# Side-chain swaps in a nanobody against a DUF2442 protein

The target was a DUF2442 domain-containing protein from Pseudomonadota.

Target sequence: MIDVIGLRRLGDFRLEIAFSDGTIGVRDFAGVRDKTGAMAEPLKDPAFFARVFLNDGALTWPNGYDWDPISLHDEMQATGLLKRADAAE

Starting nanobody, numbered sequentially along its chain: QVQLQESGGGLVQPGGSLRLSCAASGFTFSSYYMSWVRQAPGEGREWVSSISGSGGNTYYADSVKGRFTIARDNVKNTLYLLMDSLKSDDTAVYYCARVDRYSGGESWGQGTQVTVSS

Predicted starting complex, target first:
């Protein structure tokens, strides 16, 4: 079970994300500009994107669009974006 | 099986009001964010409004904020959109949508036509 337990907005589409397993990393969500569908379209506006919040362990936007925390974690780990939050400082 | 049936659309003059309804069945209605999405002729679908499962949180696109009100009745399994101060730009087919968790997509109704014309 992996949850998102912290987030920090870095501007544009960049978020710092802390996970329940003690890892932390930064991900650029600029790829949302290529997503299709009525629920994904608002995320393309940086002002709407910045309204992200945590709901039940997942990044969630005001229209109900959300992101699977396990898939997010595994992708960030596989691309080398995660480090140990308590050890990396 | 998820079923969503929109109704209440029609022809209205600018400045007019309409109430749309969406009857839901085949799932636990109160467990899901619900949304209204619209599609104008020749355009893609546009998100209009969302409401949390409990009804405690509501969200609106900037183009409709202050004019539209989303509501739900979890006893009757019905979603509503109250539209006031309608403009010609609001002319579209309006769809009721269940928002699925983790970007798995949306389930849609067949839509109801709203036409705002002088």
């Amino acid at each position: 079970m992996i949850d998102v337990i912290g987030l920090r907005r870095l501007g544009d589409f960049r978020l710092e994300i802390a996970f329940s397993d003690g890892t932390i990393g930064v991900r650029d969500f600029a790829g949302v500009r290529d997503k299709t569908g009525a629920m994904a379209e608002p995320l393309k506006d940086p002002a709407f994107f910045a309204r992200v919040f945590l709901n039940d362990g997942a990044l969630t936007w005001p229209n109900g669009y959300d992101w699977d925390p396990i898939s997010l974690h595994d992708e960030m780990q596989a691309t080398g974006l995660l480090k140990r939050a308590d050890a990396a400082e | 099986q998820v079923q969503l049936q929109e109704s209440g659309g029609g022809l209205v003059q600018p400045g007019g009001s309409l109430r749309l309804s969406c009857a839901a069945s085949g799932f636990t209605f109160s467990s899901y964010y619900m949304s209204w999405v619209r599609q104008a002729p020749g355009e893609g679908r546009e998100w209009v409004s969302s409401i949390s499962g409990s009804g405690g949180n509501t969200y609106y696109a900037d183009s409709v904020k202050g004019r539209f009100t989303i509501a739900r009745d979890n006893v009757k399994n019905t979603l509503y959109l109250l539209m006031d101060s309608l403009k010609s730009d609001d002319t579209a087919v309006y769809y009721c949508a269940r928002v699925d968790r983790y970007s798995g997509g949306e389930s849609w109704g067949q839509g109801t036509q709203v036409t705002v014309s002088s």

Every structure and outcome here came from prediction rather than measurement.

## Y33F

Y33F rendered the binder more potent in predicted binding. In CDR1, both the old tyrosine and the new phenylalanine rested against the target's Asn63 and Gly64, so the hydroxyl appeared dispensable. Elsewhere, the binder's Ser50, Tyr60 and Glu106 gained hydrogen bonds to the target's Pro62, Arg51 and Met39, respectively, perhaps reflecting a closer fit. This variant became the parent sequence, the base for further swaps.

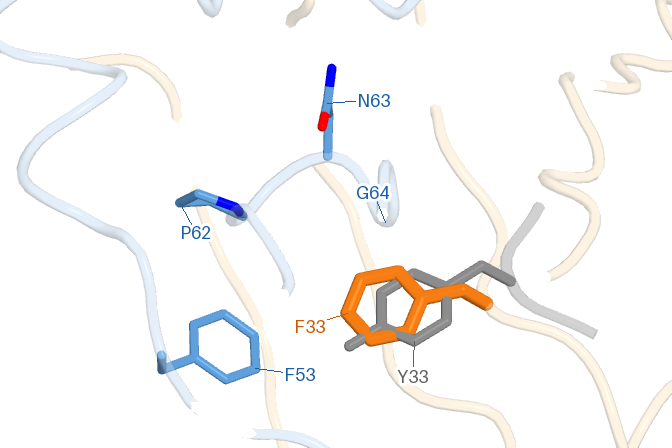
Y33F is shown with the old side chain in gray, the new one in orange, and target residues Phe53, Pro62, Asn63 and Gly64 in blue. The close-ups each come from a single predicted structure, whose polar contacts are dashed; the description keeps to bonds found in a majority of the models.

## R101H

With R101H, predicted binding suffered. Arg101 in the binder's CDR3 had formed salt bridges with the target's Asp56 and Asp66, whereas histidine offered only a hydrogen bond to Asp66. A shorter, mostly neutral side chain was probably a poor match for this acidic patch, and arginine stayed.

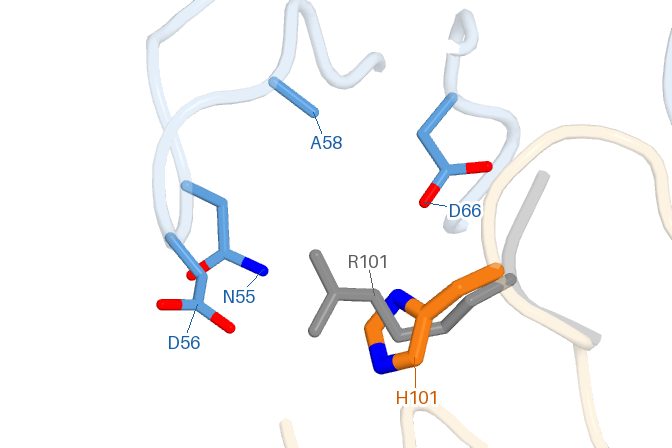
R101H is shown beside target residues Asn55, Asp56, Ala58 and Asp66.

## S52Y

Think of S52Y as a neutral swap for predicted binding. The binder's Ser52, in CDR2, had no consistent contact, while the larger tyrosine reached the target's Asn55. However, the hydrogen bonds recently gained by the binder's Tyr60 and Glu106 disappeared. Gains and losses may have cancelled, and the swap was set aside.

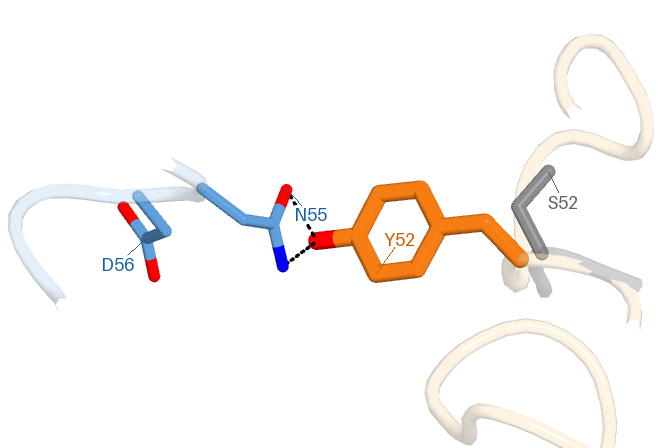
S52Y is shown beside target residues Asn55 and Asp56.

## G105N

Judged against the parent sequence, G105N conferred improved binding in the model. Neither residue at this CDR3 position touched the target steadily, but new packing appeared elsewhere: the binder's Phe33, Val99 and Glu106 met the target's Phe53, Tyr65 and Gly37, respectively. Replacing a flexible glycine may have steadied the loop. The parent sequence now carried Y33F and G105N.

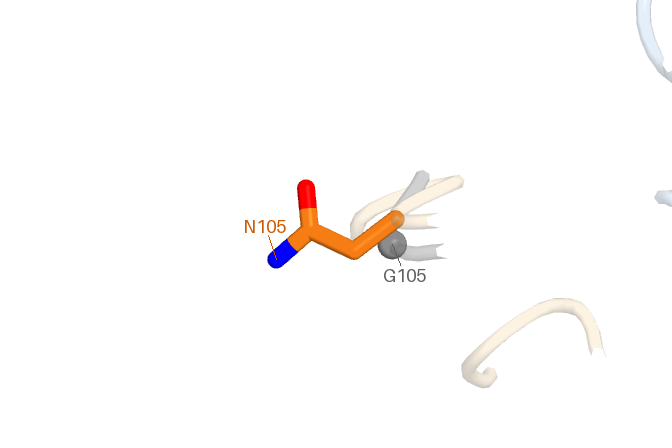
G105N is shown with no target residue close enough to draw.

## S52Y alongside G105N

With S52Y swapped into this updated parent sequence, the nanobody ended up a weaker predicted binder. Where serine had made no lasting contact, tyrosine leaned on the target's Asn55 and hydrogen-bonded to it. Meanwhile, the binder's framework Trp108 lost its packing against the target's Met39, which may have outweighed the gain. The same swap had thus fared differently in a new background, and serine stayed.

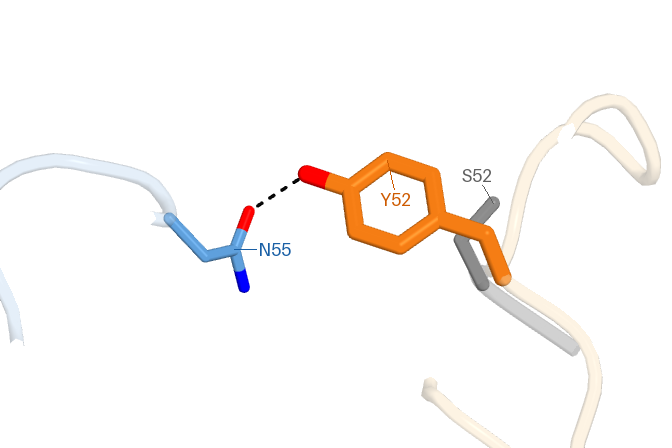
S52Y is shown beside target residue Asn55.

## S35T

S35T rendered the binder less potent in predicted binding. Threonine preserved this CDR1 position's hydrogen bond to the backbone of the target's Asn63 and added contact with Met39. Yet the packing that had arrived with G105N vanished, suggesting that the extra methyl group nudged its neighbors out of place. The swap was dropped.

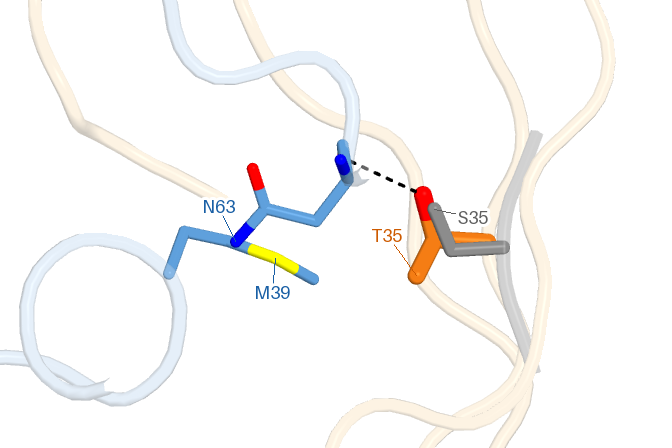
S35T is shown beside target residues Met39 and Asn63.

## R101Q

When it came to R101Q, predicted binding suffered badly. The variant could not be placed on the target with confidence, so its contacts were unknown. Glutamine lacks the charge behind arginine's salt bridges to the target's Asp56 and Asp66, a plausible reason for the decline. Arginine was kept.

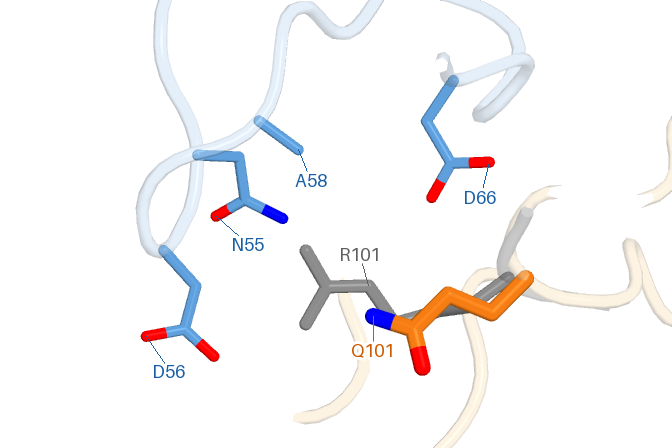
R101Q is shown with target residues Asn55, Asp56, Ala58 and Asp66.

## T28S

T28S amounted to a neutral swap for modelled binding. Neither threonine nor serine at this CDR1 position engaged the target consistently, so the missing methyl group presumably mattered little. The parent sequence was unchanged.

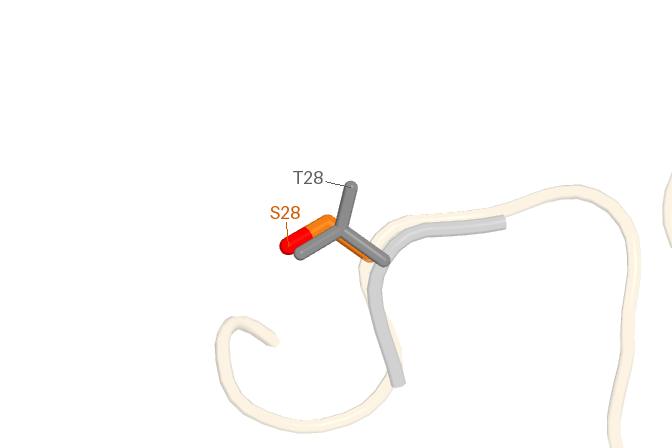
T28S is shown with no target residue near enough to appear.

## E106L

Compared with the parent sequence, E106L conferred greatly diminished predicted binding. The binder's Glu106, in CDR3, had lain against the target's Gly37 and Met39 and hydrogen-bonded to the backbone of Ala38 and Met39. Leucine, whose side chain cannot form such bonds, retained only the Met39 packing. The binder's Phe33, Val99 and Trp108 also lost contacts, and the swap was discarded.

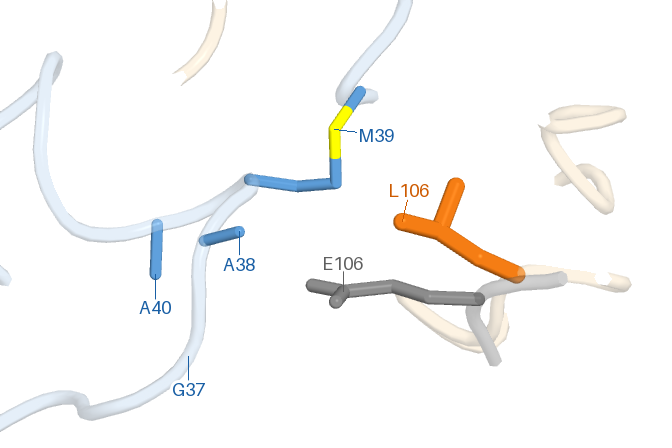
E106L is shown beside target residues Gly37, Ala38, Met39 and Ala40.

## E106D

Swapping in E106D left the nanobody a weaker predicted binder. Aspartate kept the charge but only grazed the target's Met39, without glutamate's hydrogen bonds, and the binder's Val99 lost contact with the target's Met39 and Tyr65. Since aspartate is one carbon shorter, reach seemed to matter here as well as polarity. Glutamate stayed.

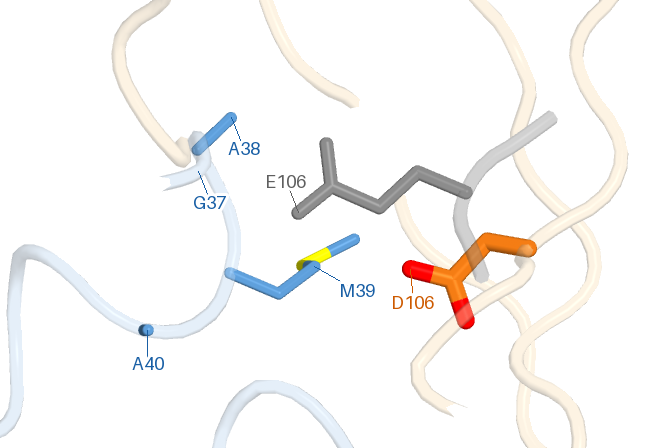
E106D is shown beside target residues Gly37, Ala38, Met39 and Ala40.

## F29L

F29L made the binder more potent in computed binding. Neither side chain at this CDR1 position was in regular contact with the target. The binder's Phe33 regained packing against the target's Asn63, but its Val99 and Glu106 gave up contacts, including the hydrogen bond to the target's Ala38. These changes did not explain the improvement. F29L joined the parent sequence.

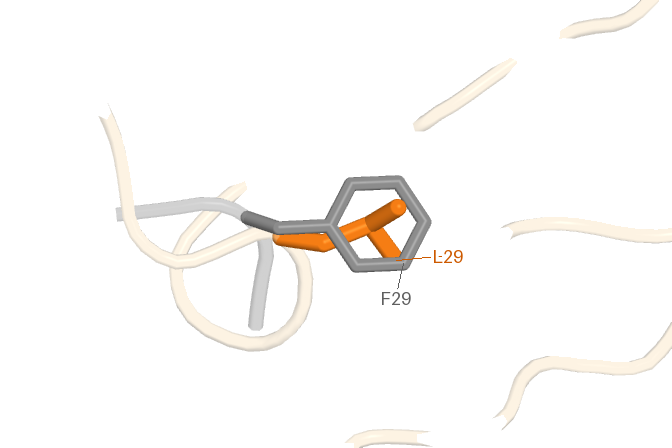
F29L is shown with no target residue close enough to draw.

## F33V

As for F33V, predicted binding suffered severely. The binder's Phe33 had by now spread across the target's Phe53, Thr60, Pro62, Asn63 and Gly64. The valine variant yielded no reliable binding arrangement, possibly because a small, branched side chain could not cover that surface. Phenylalanine was retained.

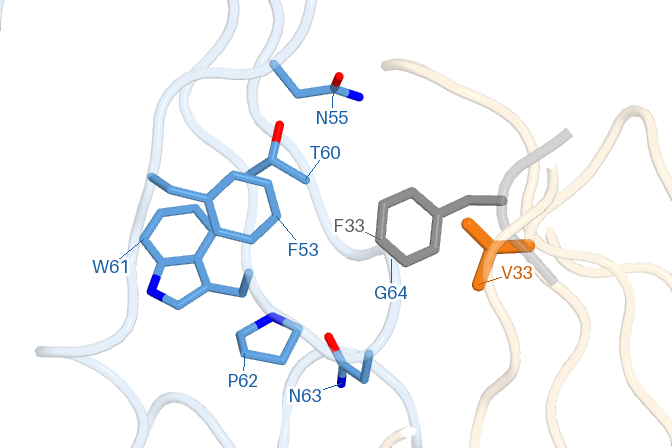
F33V is shown with target residues including Phe53, Thr60, Pro62, Asn63 and Gly64.

## Y102R

Think of Y102R as a large downgrade to predicted binding. The binder's Tyr102, in CDR3, had nestled against the target's Ala58 and the stretch from Asp66 to Pro69. Arginine kept the backbone hydrogen bond to the target's Asp66 and added one to the backbone of Asp56, but lost packing with Ala58, Asp66 and Trp67. Despite the nearby acids, this site apparently favored a broad ring over a positive charge, and tyrosine stayed.

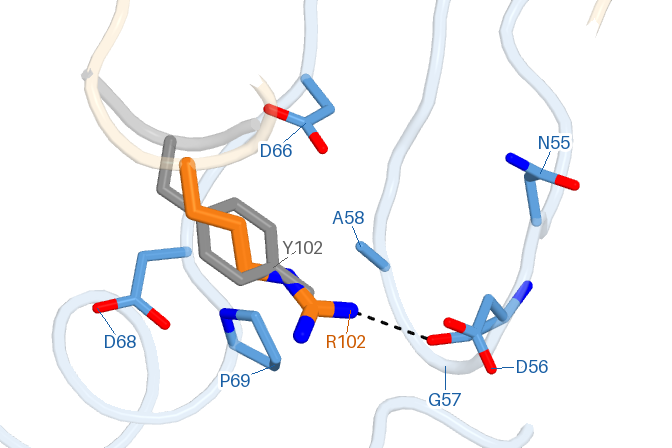
Y102R is shown with target residues including Asp56, Ala58, Asp66, Asp68 and Pro69.

## F33I

Set against the parent sequence, F33I conferred sharply diminished predicted binding. The nanobody shifted on the target, and isoleucine met the target's Tyr65 instead of the patch phenylalanine had covered. The binder's Ser35 also lost its hydrogen bond to the target's Asn63. Together with the valine result, this suggested that hydrophobicity was insufficient without a flat ring. The swap was not kept.

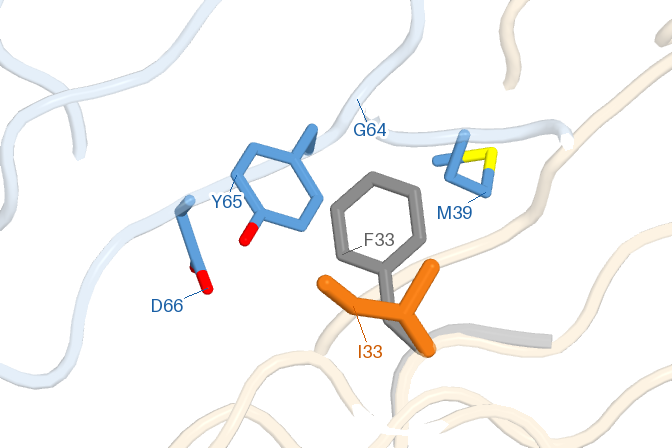
F33I is shown with the old binder laid onto the new pose, beside target residues Met39, Gly64, Tyr65 and Asp66.

## R101H alongside F29L and G105N

With R101H swapped into the current parent sequence, the nanobody ended up a weaker predicted binder. Histidine touched and hydrogen-bonded to the target's Asp66, but lacked arginine's salt bridges to Asp56 and Asp66 and its hydrogen bond to the Asn55 backbone. Charge and reach again seemed important, and arginine remained.

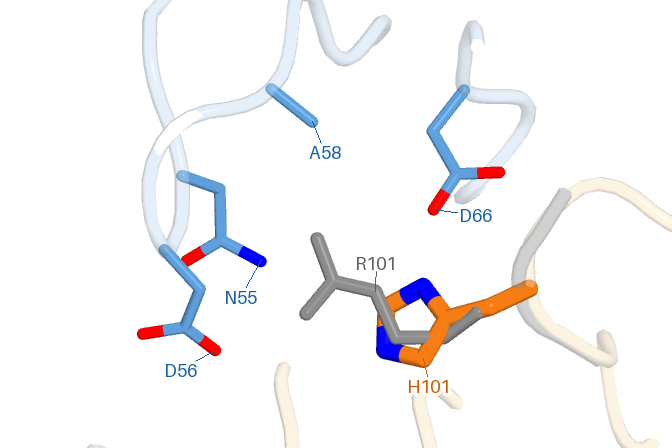
R101H is shown beside target residues Asn55, Asp56, Ala58 and Asp66.

## Y59D

Y59D rendered the binder far less potent in predicted binding. The binder's Tyr59, in CDR2, had rested on the target's Phe53 and Pro62. Aspartate kept the Pro62 contact and formed a salt bridge with the target's Arg51, but neither it nor the binder's Phe33 reached the target's Phe53. The binder's Tyr60 also lost its backbone hydrogen bond to that arginine. The new charge pair apparently could not repay these losses, and the swap was dropped.

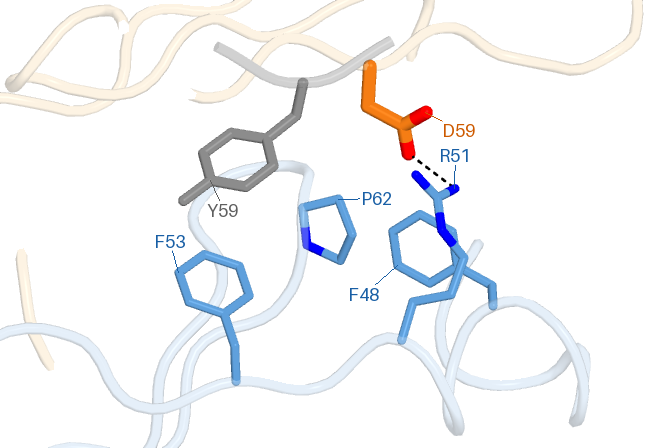
Y59D is shown beside target residues Phe48, Arg51, Phe53 and Pro62.

## F29L, Y33F and G105N together

The best design combined F29L, Y33F and G105N. It was predicted to bind far better than the starting nanobody, with moderate confidence in the modelled interface.

Final sequence: QVQLQESGGGLVQPGGSLRLSCAASGFTLSSYFMSWVRQAPGEGREWVSSISGSGGNTYYADSVKGRFTIARDNVKNTLYLLMDSLKSDDTAVYYCARVDRYSGNESWGQGTQVTVSS

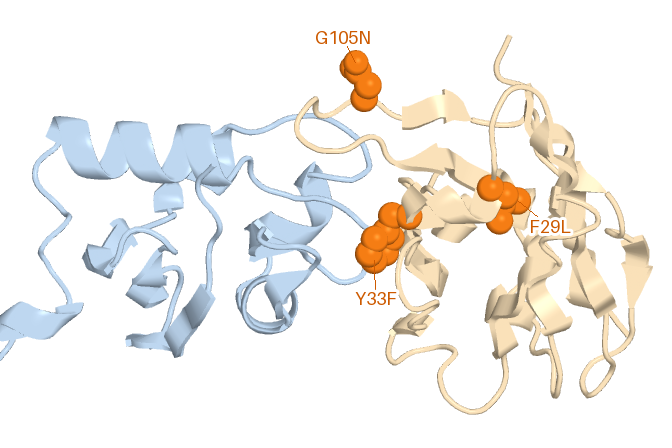
The whole final complex is shown with the target in pale blue, the binder in pale orange, and the side chains changed by F29L, Y33F and G105N as orange spheres.

## What this target wants from a binder

The predictions favored aromatic rings at binder positions 33, 59 and 102. Phenylalanine at 33 and tyrosine at 59 covered the surface around the target's Phe53 and Pro62, while tyrosine at 102 lay along the target's Asp66 to Pro69. They also favored long, charged side chains: arginine at 101 for the target's Asp56 and Asp66, and glutamate at 106 beside the target's Met39. A small serine suited binder position 35, and leucine at 29 and asparagine at 105 helped without steady contact. The binder's framework Trp47 and Trp108 added packing, though neither was varied.

The predictions argued against replacing those rings with branched or charged residues, removing the charge at binder position 101, shortening 106 or making it hydrophobic, and adding bulk at 35 or 52. Even a new hydrogen bond or salt bridge did not improve predicted binding when it came at the expense of established packing.